The target is an AraC effector-binding domain-containing protein from Pseudomonas.

Target sequence: MGLSGRDASIYKETTMPLSITELPAFTVMGLEYTGDGQGGSIAQLWHDVTHRLAELQLPSAPQQWFGLTLGPPPGALRYLAGIKVDENTPVPEGMLRYTVPAQKYLQFTHIGTTDTLPDTYEYLYARVLPERGLEPKKAVSFERYDEHFKGPDNPASEVNLYIPIY

Starting nanobody, numbered sequentially along its chain: QVQLVESGGGLVQVGGSLRLSCVVSGSISELYIIGWYRQAPGKRREMVADILSDPFTFYAGSVKGRFTISRDNAKKTSYLQMNNVKPEDTGVYYCRLIQRGDYWGQGTQVTVSS

The predicted pose of the binder on its target:
């Protein structure tokens, strides 16, 4: 791709915050929710896991937080909120550890409040994946929160989305 | 030994604003939650807002959009900005610190008048 003399509008259209990446396996420790996802249940899960982790007095503050969608049984959402740990990390009472397998992903950075995440997912599945010839895989997808996440209600917040693909 | 001192309470008119502060002294973990609870006359103490190391913030439904919790790690201080206050916001506001231990301040009175 040459940049000299090219149509600037094309570059603006192709500079969307997305990439294709392969990640090795990694392990998350946290709390799991199983249910229909209604009534603010996911927000409550994040509240619960932050309280539980604060009680553990971790040796250092986590730099990244993960929300895993662990494959849906029909009619139920399984979601794990937590932090990345070594695969052999002892699991405190009441918590779970889950290892995400090595996978290929479409990575997309959502910019906005978390209330607008469904619009971003709709855009990715209805437009981005088909237009790029990518097929979503029935496997673990996840959200990764880093220092660019400014809270659920801040329109400048970034949430890194990972959709597994073939 | 951990101590929490609230300040900023007082009388505020309906629709007005008030800023509460909570200063923490003593030994604080790397990961901790600081929060605000309130107790209205004749009611149980309820969570208003709390914050784990920025940016994880959580609000009671009754205050979301009107109140903002924040913290200044260098000053070991949490703030509760109360905007567009309502009569039902009247009560004693308590600061709470959650780490291995669970610590409470003495409370500061907020009275919303018309």
């Amino acid at each position: 791709m040459g940049l000299s003399g090219r149509d600037a509008s094309i570059y603006k259209e192709t500079t969307m915050p997305l990439s294709i990446t392969e990640l090795p396996a990694f392990t998350v420790m946290g709390l799991e929710y199983t249910g229909d996802g209604q009534g603010g249940s996911i927000a409550q899960l994040w509240h619960d896991v932050t309280h539980r982790l604060a009680e553990l007095q971790l040796p250092s503050a986590p730099q990244q937080w993960f929300g895993l969608t662990l494959g849906p049984p029909p009619g139920a959402l399984r979601y794990l909120a937590g932090i990345k740990v070594d695969e052999n990390t002892p699991v405190p009472e009441g918590m779970l550890r889950y290892t995400v397998p090595a996978q290929k992903y479409l990575q997309f950075t959502h910019i906005g409040t978390t209330d607008t995440l469904p619009d971003t997912y709709e855009y990715l599945y209805a437009r981005v994946l088909p237009e790029r010839g990518l097929e979503p895989k029935k496997a673990v997808s996840f959200e990764r929160y880093d220092e660019h996440f400014k809270g659920p209600d801040n329109p400048a917040s970034e949430v890194n989305l990972y959709i597994p693909i073939y | 030994q951990v101590q929490l001192v609230e300040s900023g309470g007082g009388l505020v008119q309906v629709g007005g604003s008030l800023r509460l502060s909570c200063v923490v002294s003593g030994s604080i973990s790397e990961l901790y939650i600081i929060g605000w609870y309130r107790q209205a006359p004749g009611k149980r103490r309820e969570m208003v807002a709390d914050i784990l190391s920025d940016p994880f913030t959580f609000y009671a439904g009754s205050v979301k959009g009107r109140f903002t919790i924040s913290r200044d790690n260098a000053k070991k201080t949490s703030y509760l900005q109360m905007n567009n206050v309502k009569p039902e916001d009247t009560g004693v506001y308590y600061c709470r610190l959650i780490q291995r231990g669970d610590y409470w301040g003495q409370g500061t009175q907020v009275t919303v008048s018309s």

All structures and binding effects described here are computed, and none is measured.

The first trial makes the swap L52R in the binder's CDR2, and it scores far below the starting design. L52 rests against target T50 and W65, whereas the arginine variant has no reliably modelled binding position. A long, charged side chain probably suits this largely nonpolar contact poorly. The starting design remains the parent sequence, the best design so far, on which each trial is built.

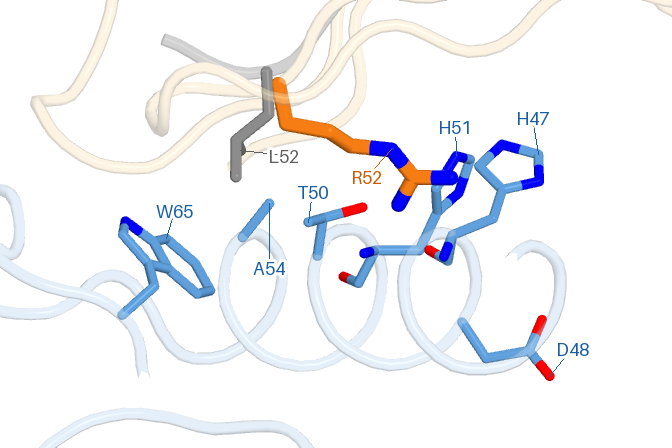
L52R overlaid on the parent sequence's pose, with the old side chain gray, the new one orange and target residues, including T50, H51 and W65, blue. The close-ups each come from a single predicted structure, whose polar contacts are dashed; the description keeps to bonds found in a majority of the models.

L31V, in CDR1, scores about level with the parent sequence and is not kept. Leucine contacts target L53, A54, L58 and P62. The shorter valine keeps A54 and L58, gives up L53 and P62, and picks up A61, so a branched aliphatic side chain of either length appears to serve this hydrophobic patch.

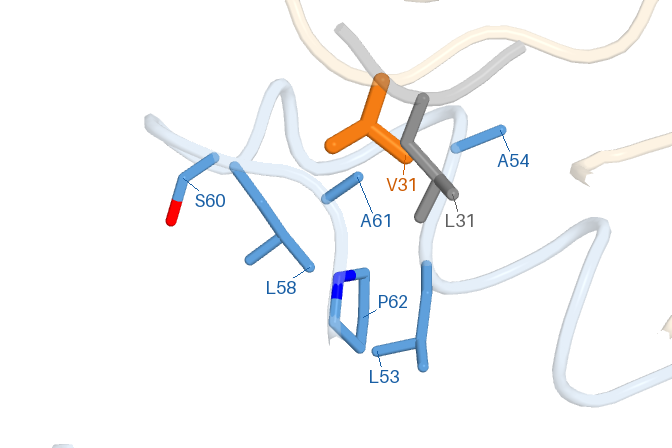
L31V among target L53, A54, L58, A61 and P62.

With L31A, the modelled interaction gets much weaker, and the binder can no longer be placed with confidence. Since valine is tolerated, the likely explanation is that a lone methyl group is too small to cover the patch around target A54 and L58.

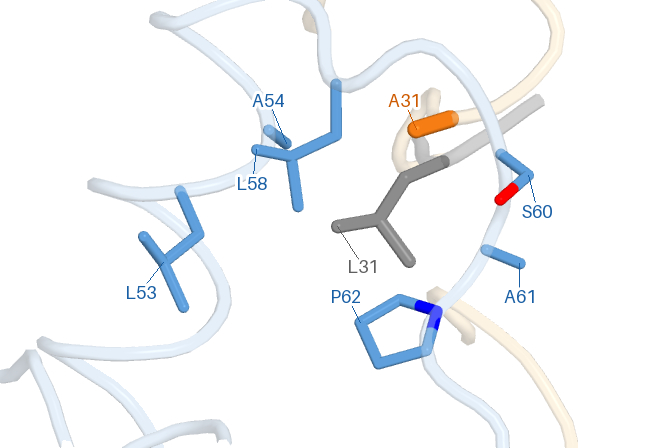
L31A beside target L53, A54, L58 and P62.

I33R/T57N changes CDR1 and CDR2 together and is expected to give a much weaker binder. In the parent sequence, I33 lies against target H51 and A54, while T57 only grazes target P152. The variant yields no dependable complex. Crowding of the target helix by arginine is plausible, but the trial does not separate the two swaps.

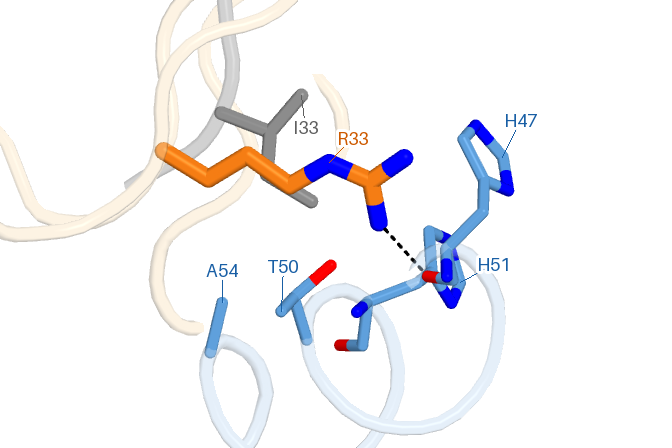
I33R with target H47, T50, H51 and A54.

The CDR1 pair L31F/Y32Q scores far below the parent sequence. Phenylalanine keeps the leucine's partners and adds target A61 and W65, while binder position 32 remains at the margin of target A54. Elsewhere, binder I98 meets target H51, but binder F56 loses target T50. The larger ring may disturb the neighbouring fit, or the tyrosine may have supported the loop. In either case, added contacts do not guarantee a better prediction.

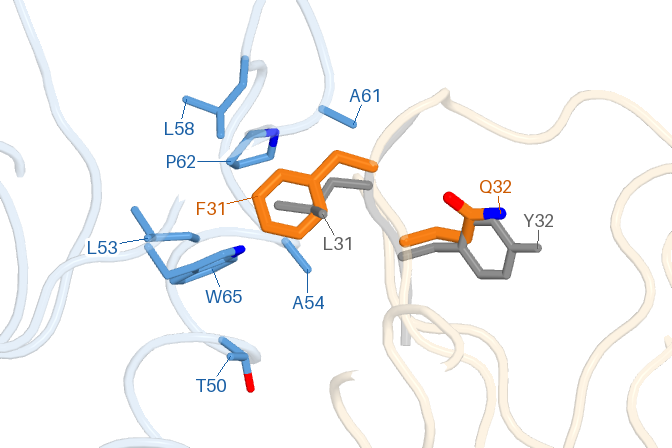
L31F/Y32Q near target T50, L53, A54, A61, P62 and W65.

F58S, in CDR2, makes the modelled interaction much weaker. The phenylalanine covers W46, H47 and T50 on a target helix, and with serine there is no convincing bound arrangement. A small polar side chain presumably cannot replace the broad surface that the ring buries.

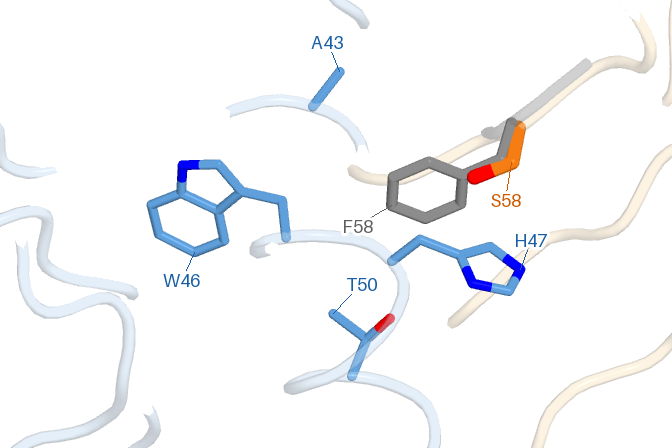
F58S facing target A43, W46, H47 and T50.

F58L scores far below the parent sequence as well, again leaving the binder's placement uncertain. Leucine preserves hydrophobic character, so that property alone seems insufficient. Taken with the serine result, this suggests that target W46 and H47 favor the size and flat face of the phenyl ring.

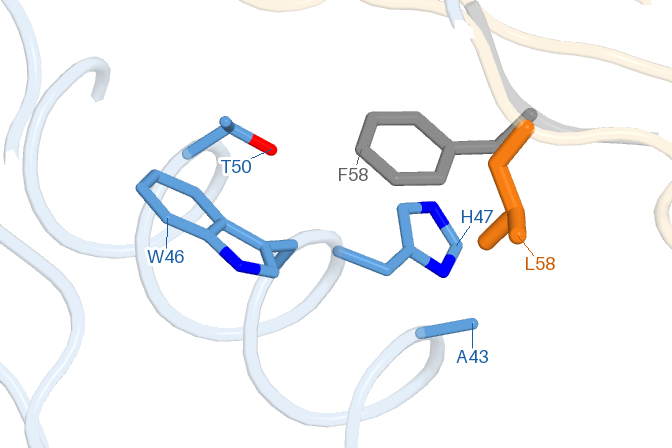
F58L superimposed on the parent sequence's pose, with target W46, H47 and T50.

The CDR2 swap T57L is expected to give a weaker binder. Threonine and leucine both only brush target P152, and the variant gains a contact between binder I98 and target H51. These contacts do not explain the decline.

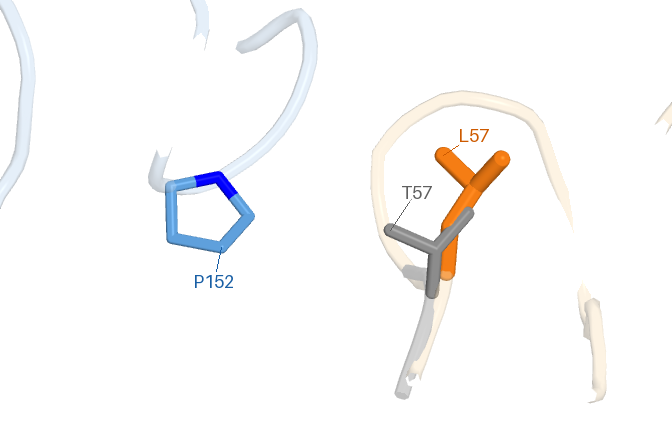
T57L next to target P152.

With F56Y/Q99L, spanning CDR2 and CDR3, the modelled interaction gets far weaker. Binder F56 sits against target W46, T50 and W65, whereas Q99 only skims target A54, E55 and Q57. No trustworthy complex emerges for the variant. Burying a tyrosine hydroxyl among the tryptophans could be costly, although an effect of Q99L cannot be excluded.

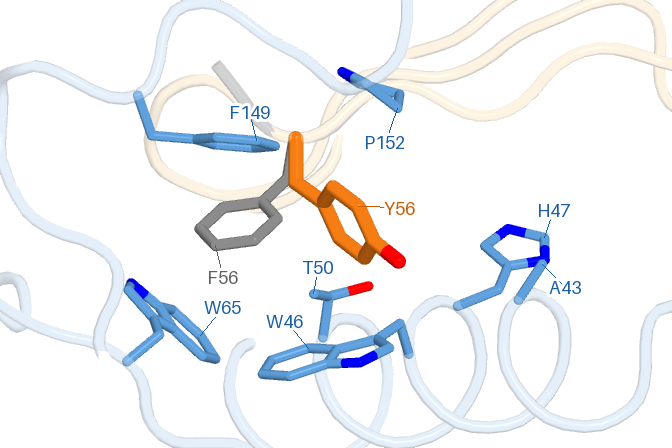
F56Y overlaid on the parent sequence's pose, near target W46, T50, W65 and F149.

D50Y/F58Y, both in CDR2, scores far below the parent sequence, and its binding geometry is unresolved. Binder D50 hydrogen-bonds to target H47 and H51, and F58 also leans on H47. Tyrosine at position 50 replaces a compact carboxylate, well suited to histidine partners, with a bulky ring. That may account for the loss, but the added hydroxyl at position 58 is not tested alone.

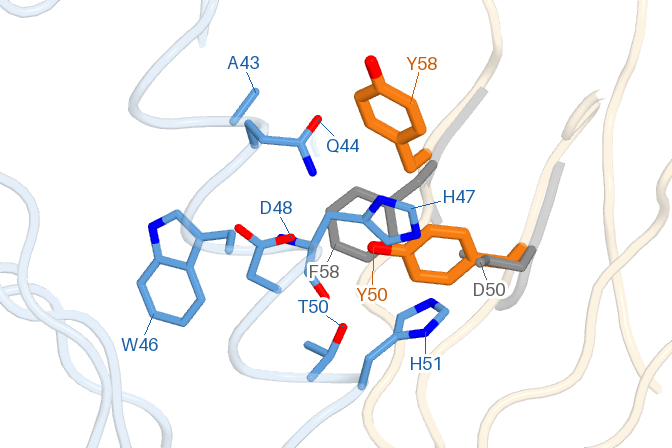
D50Y/F58Y placed on the parent sequence's pose, with target W46, H47, T50 and H51.

L31W/F58L is expected to be a much weaker binder. It alters both the CDR1 contact around target L53 and L58 and the CDR2 contact with target W46 and H47, and no reliable placement results. F58L already causes a large drop by itself, so the trial says little about tryptophan at binder position 31.

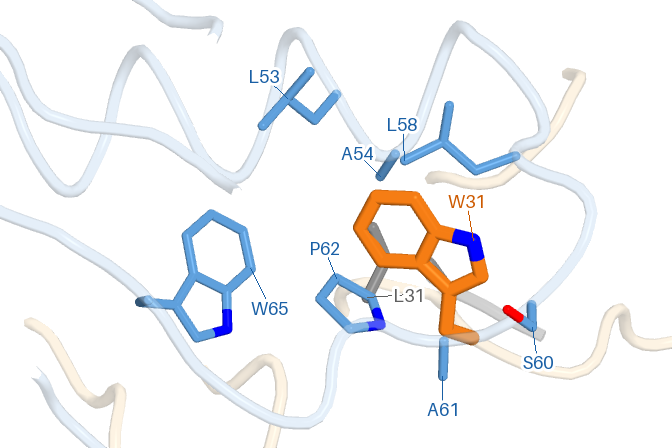
L31W among target L53, A54, L58, P62 and W65.

F56W, in CDR2, scores above the parent sequence. Tryptophan retains the phenylalanine's contacts with target W46, T50 and W65 and extends to Y145 and F149. Binder D54 also gains a hydrogen bond to target W65. The larger indole appears to fill this aromatic region more completely without giving up the existing fit. F56W is carried into the parent sequence.

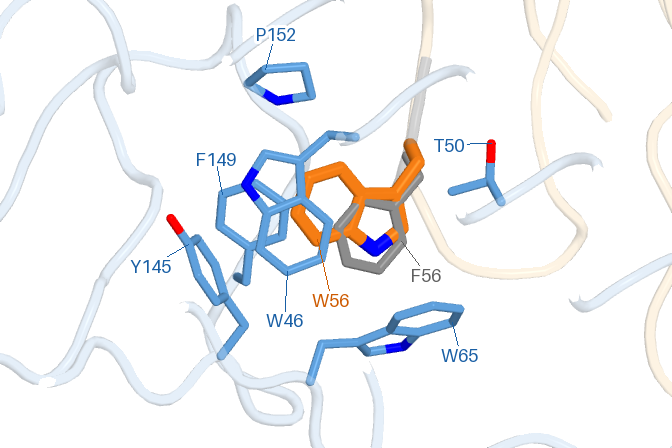
F56W with target W46, T50, W65, Y145 and F149.

On this background, I33E in CDR1 makes the modelled interaction much weaker. Isoleucine here contacts target T50, H51 and A54. Glutamate keeps only H51, to which it forms a hydrogen bond, and the binder shifts. In CDR2, L52 gains target H47 and H51, and S53 gains target W65. In CDR1, however, E30 loses target S60, and L31 loses target L53 and A54. The new bond apparently cannot repay the lost nonpolar packing and the cost of partly burying a charge.

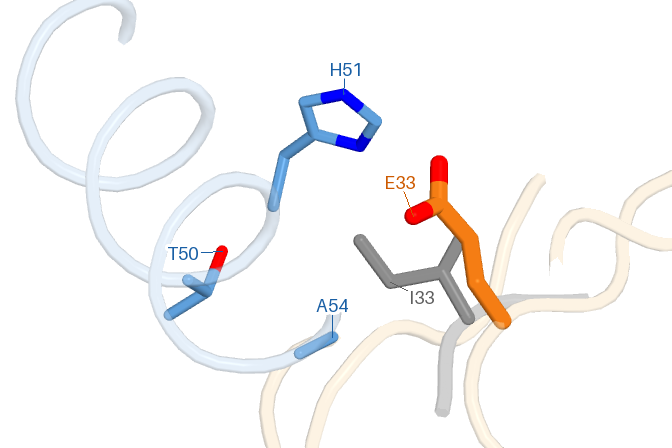
I33E beside target T50, H51 and A54.

I33V/T57I is expected to be a stronger binder than the parent sequence. Valine holds target T50 and H51 but no longer reaches A54, which binder L31 also loses. Position 57 of the binder stays peripheral, keeping a faint contact with target P152 and dropping one with D153. Binder M47 newly meets target H47. A smaller nonpolar residue at position 33 may let the binder settle differently against the helix, but the contacts give no clear explanation and neither swap can be credited alone. Both join F56W in the parent sequence.

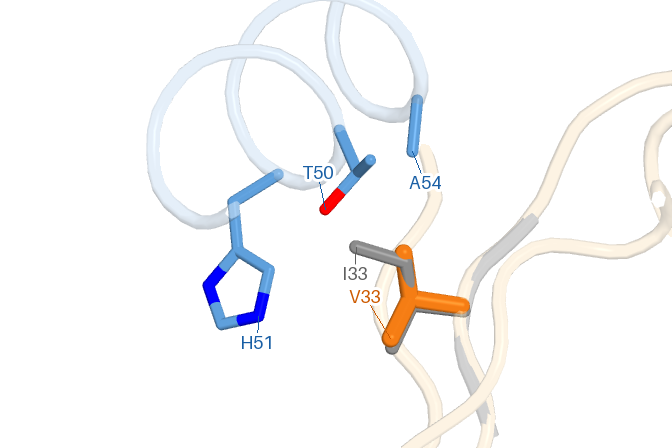
I33V beside target T50, H51 and A54.

With P55M in CDR2, the modelled interaction gets stronger. Proline lies against target F149 and K150. Methionine keeps F149, leaves K150, and reaches target W65, Y145 and D146, while the backbone hydrogen bond to target G151 persists. Its flexible, sulfur-containing side chain probably adapts well to the aromatic region that binder W56 also occupies. The swap is kept.

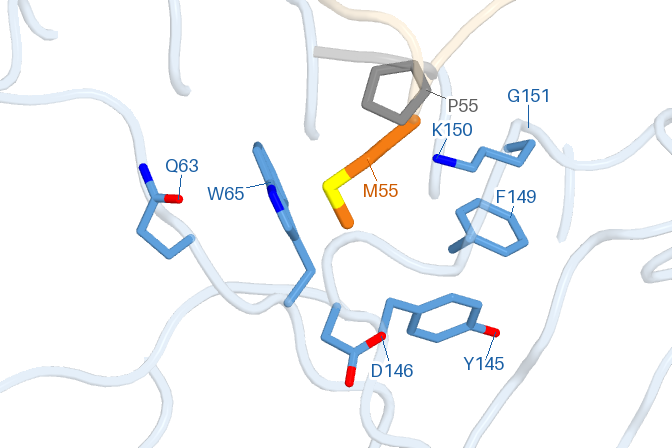
P55M with target W65, Y145, D146, F149, K150 and G151.

The best design overall carries I33V/P55M/F56W/T57I. It scores far above the starting nanobody, and its interface is predicted with confidence.

Final sequence: QVQLVESGGGLVQVGGSLRLSCVVSGSISELYVIGWYRQAPGKRREMVADILSDMWIFYAGSVKGRFTISRDNAKKTSYLQMNNVKPEDTGVYYCRLIQRGDYWGQGTQVTVSS

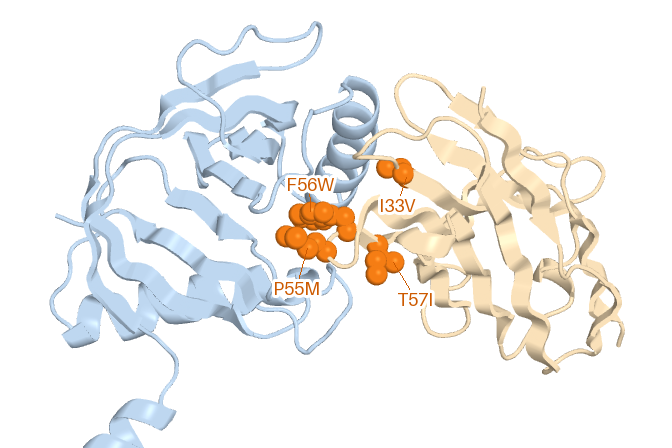
The whole final complex, with the target pale blue, the binder pale orange and the side chains that differ from the start as orange spheres.

For this target, the predictions favor an interface carried by CDR2 and supported by CDR1. The clearest gains come from reaching further into the aromatic region around target W65, Y145 and F149, with methionine at binder position 55 and tryptophan at 56. Binder position 58 does best with phenylalanine against target W46 and H47, and position 52 with leucine against target T50 and W65. In CDR1, moderate aliphatic side chains are favored: leucine or valine at 31, and isoleucine or valine at 33, the latter tested only alongside isoleucine at 57.

The best model also retains the hydrogen bonds from binder D50 to target H47 and H51, the salt bridge from framework K64 to target D153, and the hydrogen bond from CDR3 R100 to target Q57, although no trial isolates their contributions. The predictions argue against arginine at binder position 52, glutamate at 33, alanine at 31, serine or leucine at 58, and leucine at 57. Aromatic residues at 31, arginine at 33 and tyrosine at 50, 56 or 58 are suspect too, but only on the evidence of paired swaps.